Client: The target is a transglycosylase SLT domain-containing protein from Streptomyces, possibly just one domain of it: MSSAQYSCLSNVVYRESSWDPFATNSSSGAYGLFQALPGSKMESAGSDWRTNPLTQMRWGISYMNSRYGSPCDAWYFWQKNGWY

The starting design is this antibody Fv, numbered sequentially along each chain: VH: EVQLQESGPSLVKPSQTLSLTCSVTGDSITSGYWSWIRKFPGNKLEYMGYILPEGNANYHPSLKSRISITRDTSKNQYYLQLNSVTTEDTATYYCASEGLDVWGAGTTVTVSS VL: DIVLTQSPATLSVTPGDSVSLSCRASQSVLKYLHWYQQKSHESPRLLIKYASTRVSGIPSRFSGSGSGTDFTLSINSVETEDFGMYFCQQNDDLPLTFGGGTKLEIK

Co-folded model of the target and the binder:
């Protein structure tokens, strides 16, 4: 991953969870570093998704690549919309 | 081995509250999400909502005004309440584990006068 | 709400035939599409998760494919125990939704 893409990834994680792998939105149930909703879709990257930040990181990178094309595309979307 | 079993009345009158219990064995209800699903006559499935490990619930928007999902961690049970039922709420009700991989046997509830 | 449209509504086949069941989503769900089987008087049984991952214990004649909006469940050489209802389900976005189902029945 390029340093530019890592910086964009870091921005998304900071804004979503403040780098807390246990961050939980109490009303929606959004969970983890990337505030996945539902959090259980992170299971696609590993069964330890609830507690292992590396599993969450693998999931988040794959998700941003699949949904947006890249972490920087996801960060651009976030900056425009306040969510991703 | 995780097992789920629904219990509650099989007949409820219109305008009353439907109350169901899901009893869980083999896992703690605080370890993940726990769901309620119903299957209407005609084989249509509806995801009704779930309860979080923290005890809060998330609901299908169409049911939000009349549904409540709660739990009792000391009994390892969680509950469905559906208020103001009509004949359109006649269905088989299932509880299910996170990921919807383990389901209860289902309980059929008929709403009829 | 993400609408999942399954087709056909009914498939009538002879044991030994191979079949494909379609599920189409109203918007992309990426790979977050799952397949269930429900036989008469039984609970739903998870067959395929994440579009193509067969659950442990599910026979290899079941396979899934697709991503985004178009998904297929394939059954090679249908066996008599395979007759019943098949549902797709998405967990990409809330509320979680199911397709309307495909009934697989004996011809």
């Amino acid at each position: 991953m390029s340093s530019a893409q890592y910086s964009c990834l870091s921005n998304v994680v900071y804004r979503e969870s403040s780098w807390d792998p246990f961050a939980t939105n109490s009303s929606s149930g959004a969970y983890g570093l990337f505030q996945a909703l539902p959090g259980s879709k992170m299971e696609s990257a590993g069964s330890d998704w609830r507690t292992n930040p590396l599993t969450q990181m693998r999931w988040g990178i794959s998700y941003m690549n699949s949904r947006y094309g890249s972490p920087c595309d996801a960060w651009y979307f976030w900056q425009k919309n306040g969510w991703y | 081995e995780v097992q789920l079993q629904e219990s509650g009345p099989s007949l409820v009158k219109p305008s009353q509250t439907l109350s169901l219990t899901c009893s869980v064995t083999g896992d703690s209800i605080t370890s993940g999400y726990w769901s309620w699903i119903r299957k209407f006559p005609g084989n249509k499935l509806e995801y009704m909502g779930y309860i979080l490990p923290e005890g809060n619930a998330n609901y299908h928007p169409s049911l939000k005004s009349r549904i409540s999902i709660t739990r009792d961690t000391s009994k390892n049970q969680y509950y469905l309440q559906l208020n103001s039922v009509t004949t359109e709420d006649t269905a088989t009700y299932y509880c299910a584990s996170e990921g919807l991989d383990v389901w209860g046997a289902g309980t059929t509830v008929t709403v009829s006068s | 709400d993400i609408v999942l449209t399954q087709s056909p509504a009914t498939l009538s086949v002879t044991p030994g035939d191979s079949v494909s069941l379609s599920c189409r989503a109203s918007q992309s769900v990426l790979k977050y599409l799952h397949w269930y089987q429900q036989k008469s008087h039984e609970s739903p049984r998870l067959l395929i998760k994440y579009a193509s991952t067969r659950v442990s214990g599910i026979p290899s004649r079941f396979s899934g494919s697709g991503s985004g909006t178009d998904f297929t469940l394939s059954i090679n050489s249908v066996e008599t125990e395979d007759f019943g209802m098949y549902f797709c389900q998405q967990n990409d976005d809330l509320p979680l939704t199911f397709g309307g189902g495909t009934k697989l029945e004996i011809k």

Where does it sit?

Consultant: The light chain is modelled against the target's helical residues, including Lys41, Glu43, Trp59, Tyr63 and Arg67. The heavy chain meets the target's Ser26 to Gly29 loop, plus Trp49 and Arg50. All structures and binding outcomes here come from computer prediction rather than measurement.

Client: What happens with heavy-chain E98S plus light-chain Y50Q?

Consultant: Glu98 in CDR-H3 packs against target Ser40 and Trp49 and forms a salt bridge with Arg50. Tyr50 in CDR-L2 packs against and hydrogen-bonds to target Glu43 and Ser44. Predicted binding is far weaker, with no reliable placement. Losing either the charge pair or the ring could be responsible.

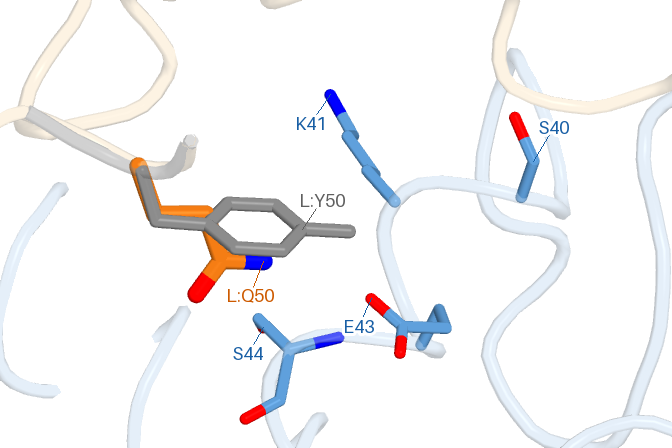
Light-chain Y50Q overlaid on the baseline pose near target Glu43 and Ser44, with the old side chain gray, the new orange and the target blue. In every panel, a dashed line is a polar contact in that particular model; the description keeps to bonds found in a majority of the models.

Client: And heavy-chain S31H with light-chain Y32R?

Consultant: Ser31 in CDR-H1 only grazes target Arg50. Tyr32 in CDR-L1 lies against target Lys41 and Tyr63 and hydrogen-bonds to Trp59. This mutant scores far below the baseline, and its pose is uncertain. Arginine beside Lys41 may be repelled, though the histidine could also contribute.

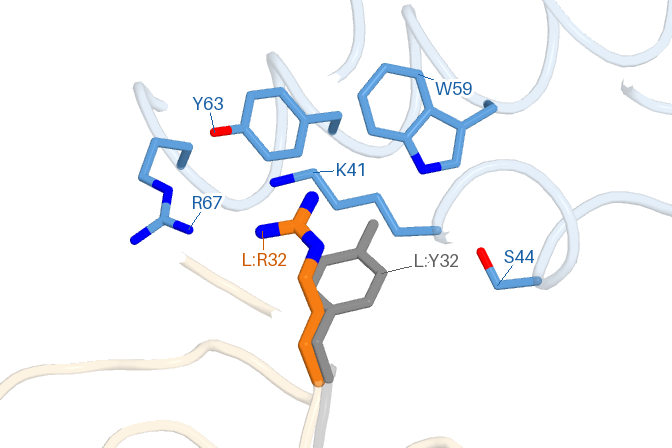
Light-chain Y32R overlaid on the baseline pose near target Lys41, Trp59 and Tyr63.

Client: What about light-chain Y32E with L96F?

Consultant: This replaces the same tyrosine, along with CDR-L3 Leu96, which brushes target Pro38. The predicted loss is large, again without a trustworthy pose. Neither charge seems to substitute for the ring, although both mutants carry a second change.

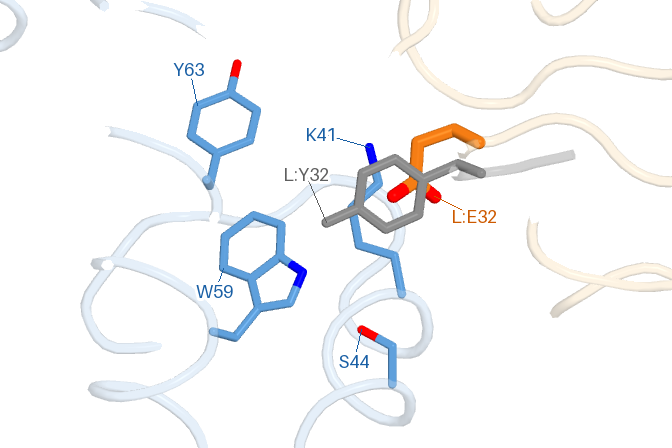
Light-chain Y32E with target Lys41, Trp59 and Tyr63.

Client: How do heavy-chain P53T and E54F fare?

Consultant: Both sit in CDR-H2, Pro53 just reaching target Arg50 and Glu54 just reaching Thr24. The pair is predicted to be very damaging, leaving no dependable pose. Such faint contacts don't explain that, but the proline may help shape the loop.

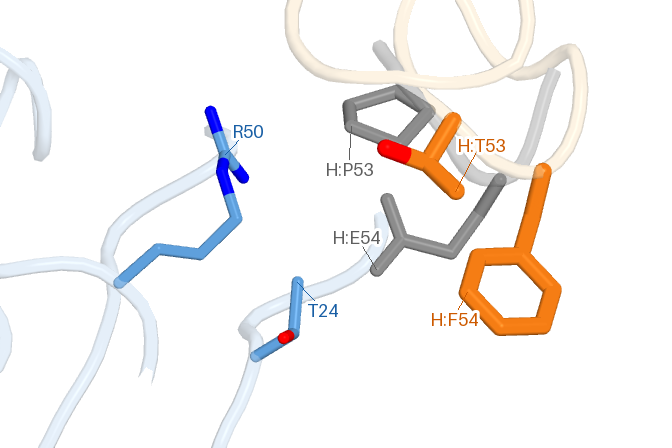
Heavy-chain P53T and E54F overlaid on the baseline pose near target Thr24 and Arg50.

Client: And heavy-chain Y33H with E54N?

Consultant: Tyr33 in CDR-H1 hydrogen-bonds to the backbone of target Gly29, while Glu54 skims Thr24. Predicted affinity decreases sharply, and the antibody has no clear position. The lost hydrogen bond or the lost charge might be the cause.

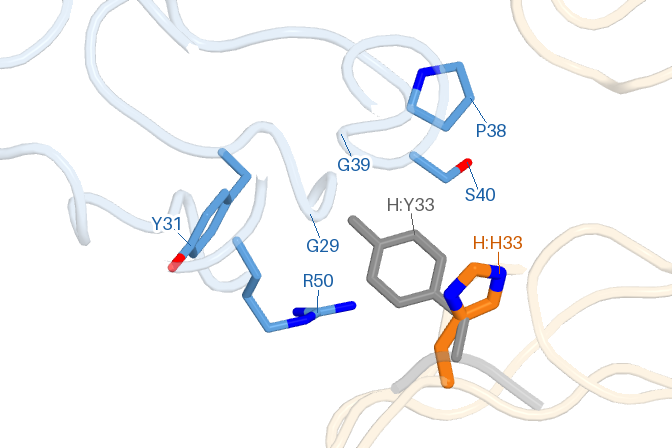
Heavy-chain Y33H overlaid on the baseline pose near target Gly29, Tyr31 and Arg50.

Client: What does heavy-chain S31N with light-chain S28D do?

Consultant: Ser31 lies at the edge of target Arg50, and CDR-L1 Ser28 hydrogen-bonds through its backbone to target Arg67. The pair is predicted to be tolerated, scoring about level, so the starting design remains the baseline. Asn31 makes no lasting contact. Asp28 keeps the bond, presumably because it needs no particular side chain.

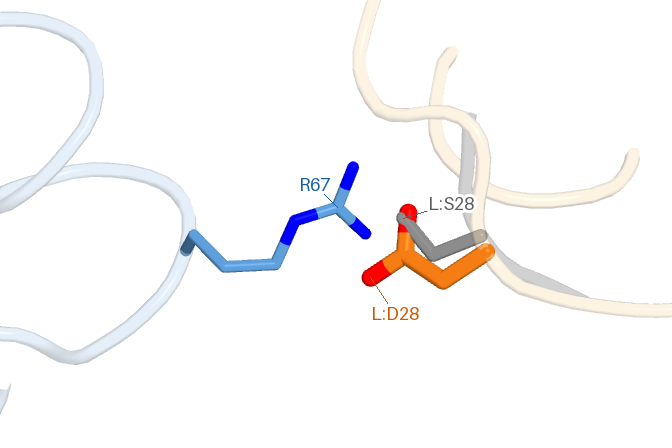
Light-chain S28D with target Arg67.

Client: What about light-chain Y50F alone?

Consultant: It removes the hydroxyl from the tyrosine that hydrogen-bonds to target Glu43 and the Ser44 backbone. Predicted binding is stronger, and this becomes the baseline. Phe50 packs against target Lys41 as well as Glu43 and Ser44, while heavy-chain Glu98 loses contact with Ser40. Freed of its hydrogen bonds, the ring may settle better against the helix.

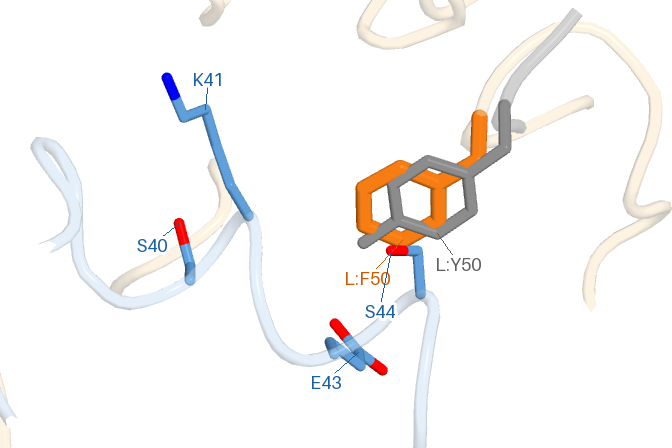
Light-chain Y50F with target Lys41, Glu43 and Ser44.

Client: And heavy-chain E98A?

Consultant: In this baseline, Glu98 rests on target Trp49 and pairs with Arg50. The mutation brings a large predicted loss and no credible pose. As a lone change, it shows that the glutamate matters, probably because alanine supplies neither its reach nor its charge.

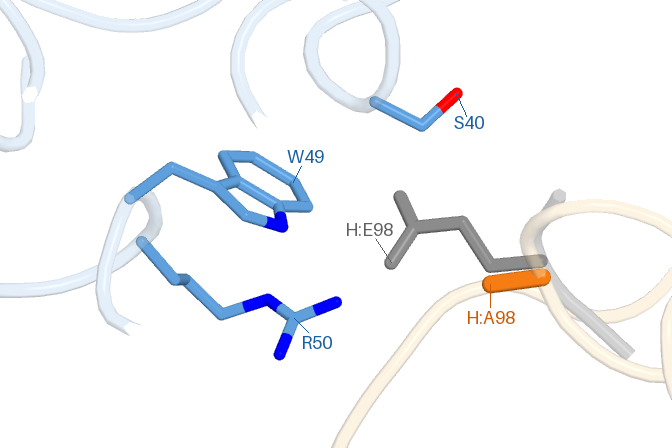
Heavy-chain E98A overlaid on the baseline pose near target Ser40, Trp49 and Arg50.

Client: How about light-chain S28Q with F50Y?

Consultant: Ser28 bonds through its backbone to target Arg67, and Phe50 covers Lys41, Glu43 and Ser44. The mutant scores below the baseline. Gln28 keeps the backbone bond. Tyr50 recovers its hydrogen bonds but loses Lys41, and heavy-chain Glu98 touches Ser40 again. That fits a preference for phenylalanine, though glutamine may share the cost.

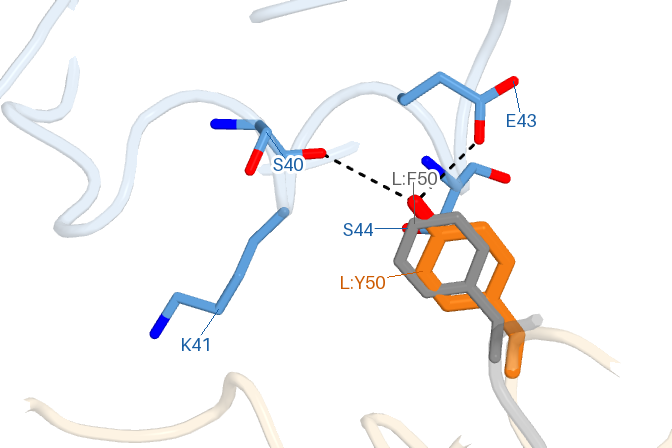
Light-chain F50Y with target Lys41, Glu43 and Ser44.

Client: And heavy-chain E54Q with light-chain F50Y?

Consultant: Glu54 now packs against target Thr24, with Phe50 on the helix as before. Predicted binding is much weaker, and no pose is convincing. This mutant is simply the starting design plus E54Q, so the glutamine appears to unsettle the complex. The negative charge may matter, since all three replacements tried there remove it.

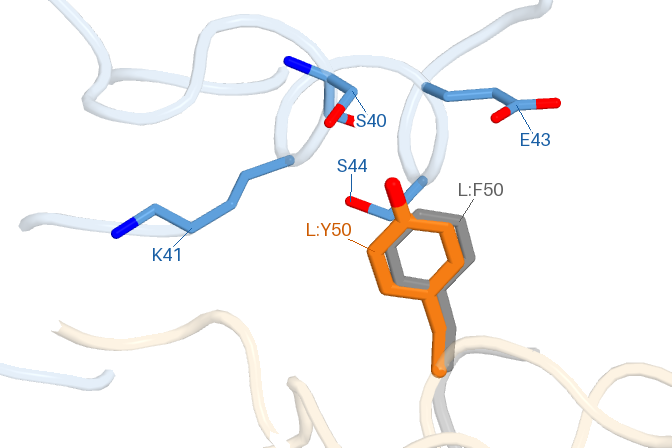
Light-chain F50Y overlaid on the baseline pose near target Lys41, Glu43 and Ser44.

Client: What comes of heavy-chain G32K with Y33A?

Consultant: Gly32 in CDR-H1 grazes target Arg50, while Tyr33 packs on Gly29 and bonds to its backbone. Predicted affinity increases, and both mutations enter the baseline. Lys32 and Ala33 merely brush Arg50, so the contacts don't explain the gain. The tyrosine's bond appears dispensable, at least alongside Lys32.

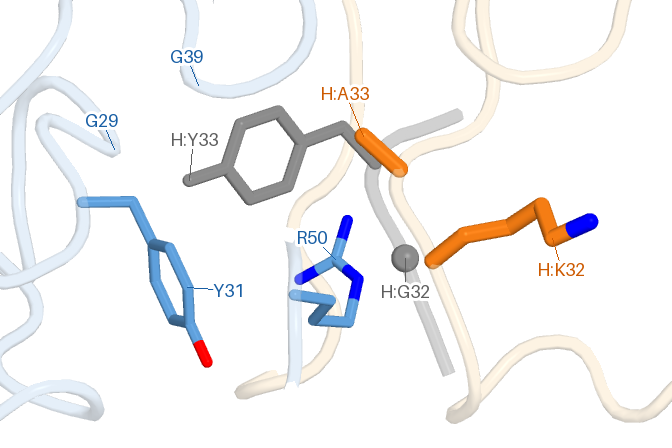
Heavy-chain G32K and Y33A with target Gly29, Tyr31 and Arg50.

Client: And heavy-chain A33D with light-chain K31I?

Consultant: Ala33 has only that faint contact with target Arg50, and CDR-L1 Lys31 a similar one with Ser44. The pair is predicted to be advantageous and is carried forward. Both new residues remain peripheral, while heavy-chain Glu98 regains target Ser40. A more negative binder may suit a site bearing Lys41, Arg50 and Arg67, but neither mutation can be credited alone.

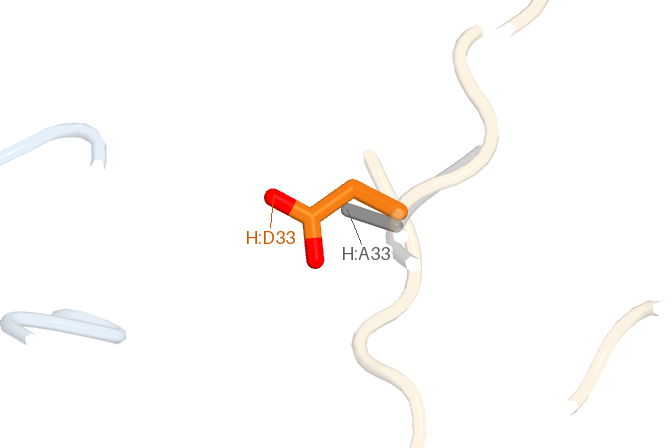
Heavy-chain A33D, with no target residue close enough to be drawn.

Client: What about light-chain Y32L?

Consultant: Tyr32 still contacts target Lys41, Tyr63 and Trp59. This mutant scores far below the baseline. Leucine keeps only Lys41, the pose shifts, and light-chain Ser28 loses its bond to Arg67. Hydrophobicity alone seems insufficient: like arginine and glutamate, leucine lacks the flat ring and its hydroxyl.

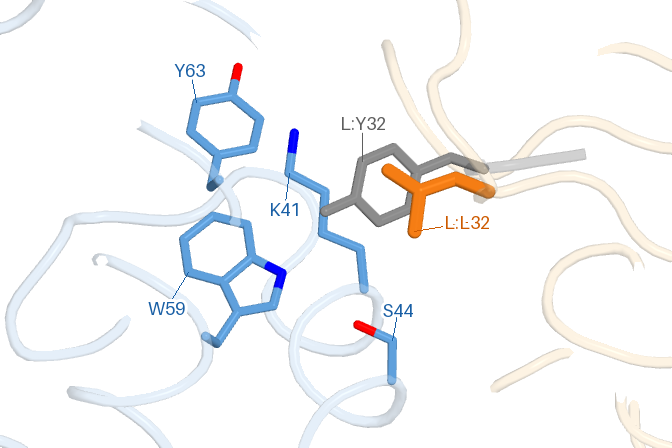
Light-chain Y32L with target Lys41, Trp59 and Tyr63.

Client: And heavy-chain N56G with light-chain F50L?

Consultant: Asn56 in CDR-H2 hydrogen-bonds to the backbone of target Ser26, and Phe50 spans Lys41, Glu43 and Ser44. The result is a predicted loss. Gly56 hardly reaches Ser26, and Leu50 retains only Ser44. Heavy-chain Leu52 and Asn58 gain packing on target Ser26 and Ser28 respectively, apparently too little to offset the missing bond, the missing ring or both.

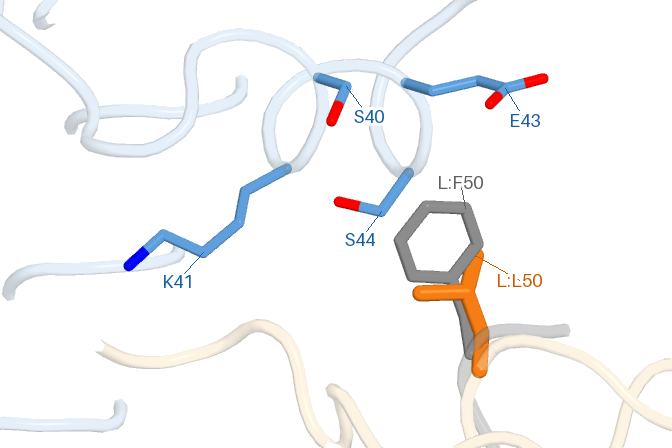
Light-chain F50L with target Lys41, Glu43 and Ser44.

Client: How does light-chain D92N do?

Consultant: Asp92 in CDR-L3 forms salt bridges with target Lys41 and Arg67, plus a hydrogen bond from its backbone to Lys41. Predicted affinity decreases. Asn92 keeps only the backbone bond, and light-chain Ser28 lets go of Arg67. The two side chains are similar in size, so charge is the likely difference.

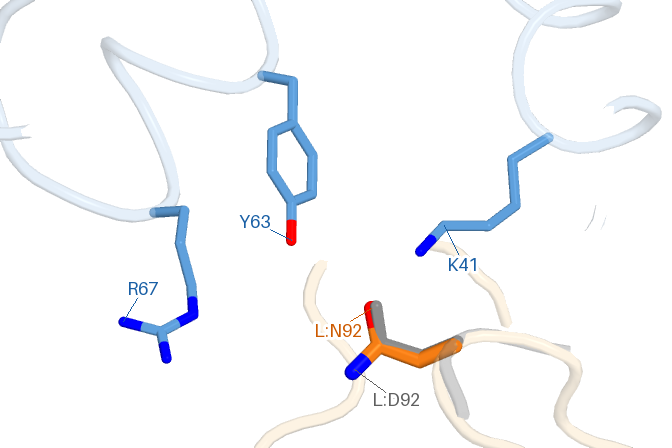
Light-chain D92N with target Lys41, Tyr63 and Arg67.

Client: Which design is best overall?

Consultant: The one carrying heavy-chain G32K and Y33D with light-chain K31I and Y50F. Its predicted binding is far stronger than the starting design's, and its interface is confidently modelled: VH: EVQLQESGPSLVKPSQTLSLTCSVTGDSITSKDWSWIRKFPGNKLEYMGYILPEGNANYHPSLKSRISITRDTSKNQYYLQLNSVTTEDTATYYCASEGLDVWGAGTTVTVSS VL: DIVLTQSPATLSVTPGDSVSLSCRASQSVLIYLHWYQQKSHESPRLLIKFASTRVSGIPSRFSGSGSGTDFTLSINSVETEDFGMYFCQQNDDLPLTFGGGTKLEIK

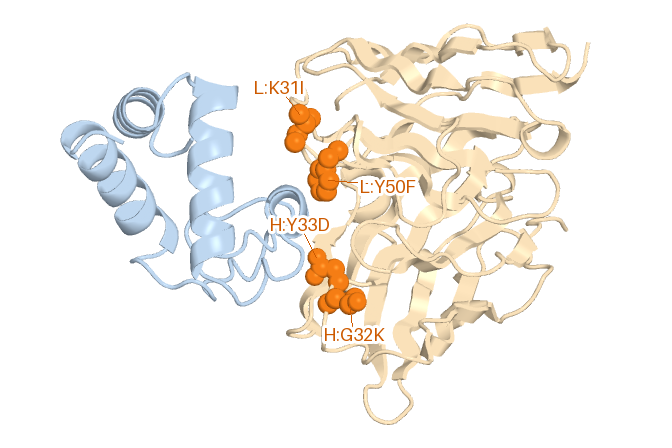
The final complex, with the target pale blue, the binder pale orange and side chains that differ from the start as orange spheres.

Client: So what does this target want from a binder?

Consultant: The predictions favor acids facing its basic residues: heavy-chain Glu98 at target Arg50, and light-chain Asp92 at Lys41 and Arg67. They also favor two light-chain rings, Tyr32 against target Lys41, Tyr63 and Trp59, and Phe50, rather than tyrosine, against Lys41, Glu43 and Ser44.

Along the target's Thr24 to Ser28 stretch, the best model has hydrogen bonds from heavy-chain Tyr50, Glu54, Asn56 and Asn58, with the clearest evidence for keeping Glu54. Light-chain Leu30 and Leu94 add packing and Lys49 pairs with target Glu43, though none of those three is varied. Heavy-chain positions 32 and 33 and light-chain position 31 leave room for change. The predictions argue against neutralizing the three key acids or trading either light-chain ring for a non-aromatic side chain.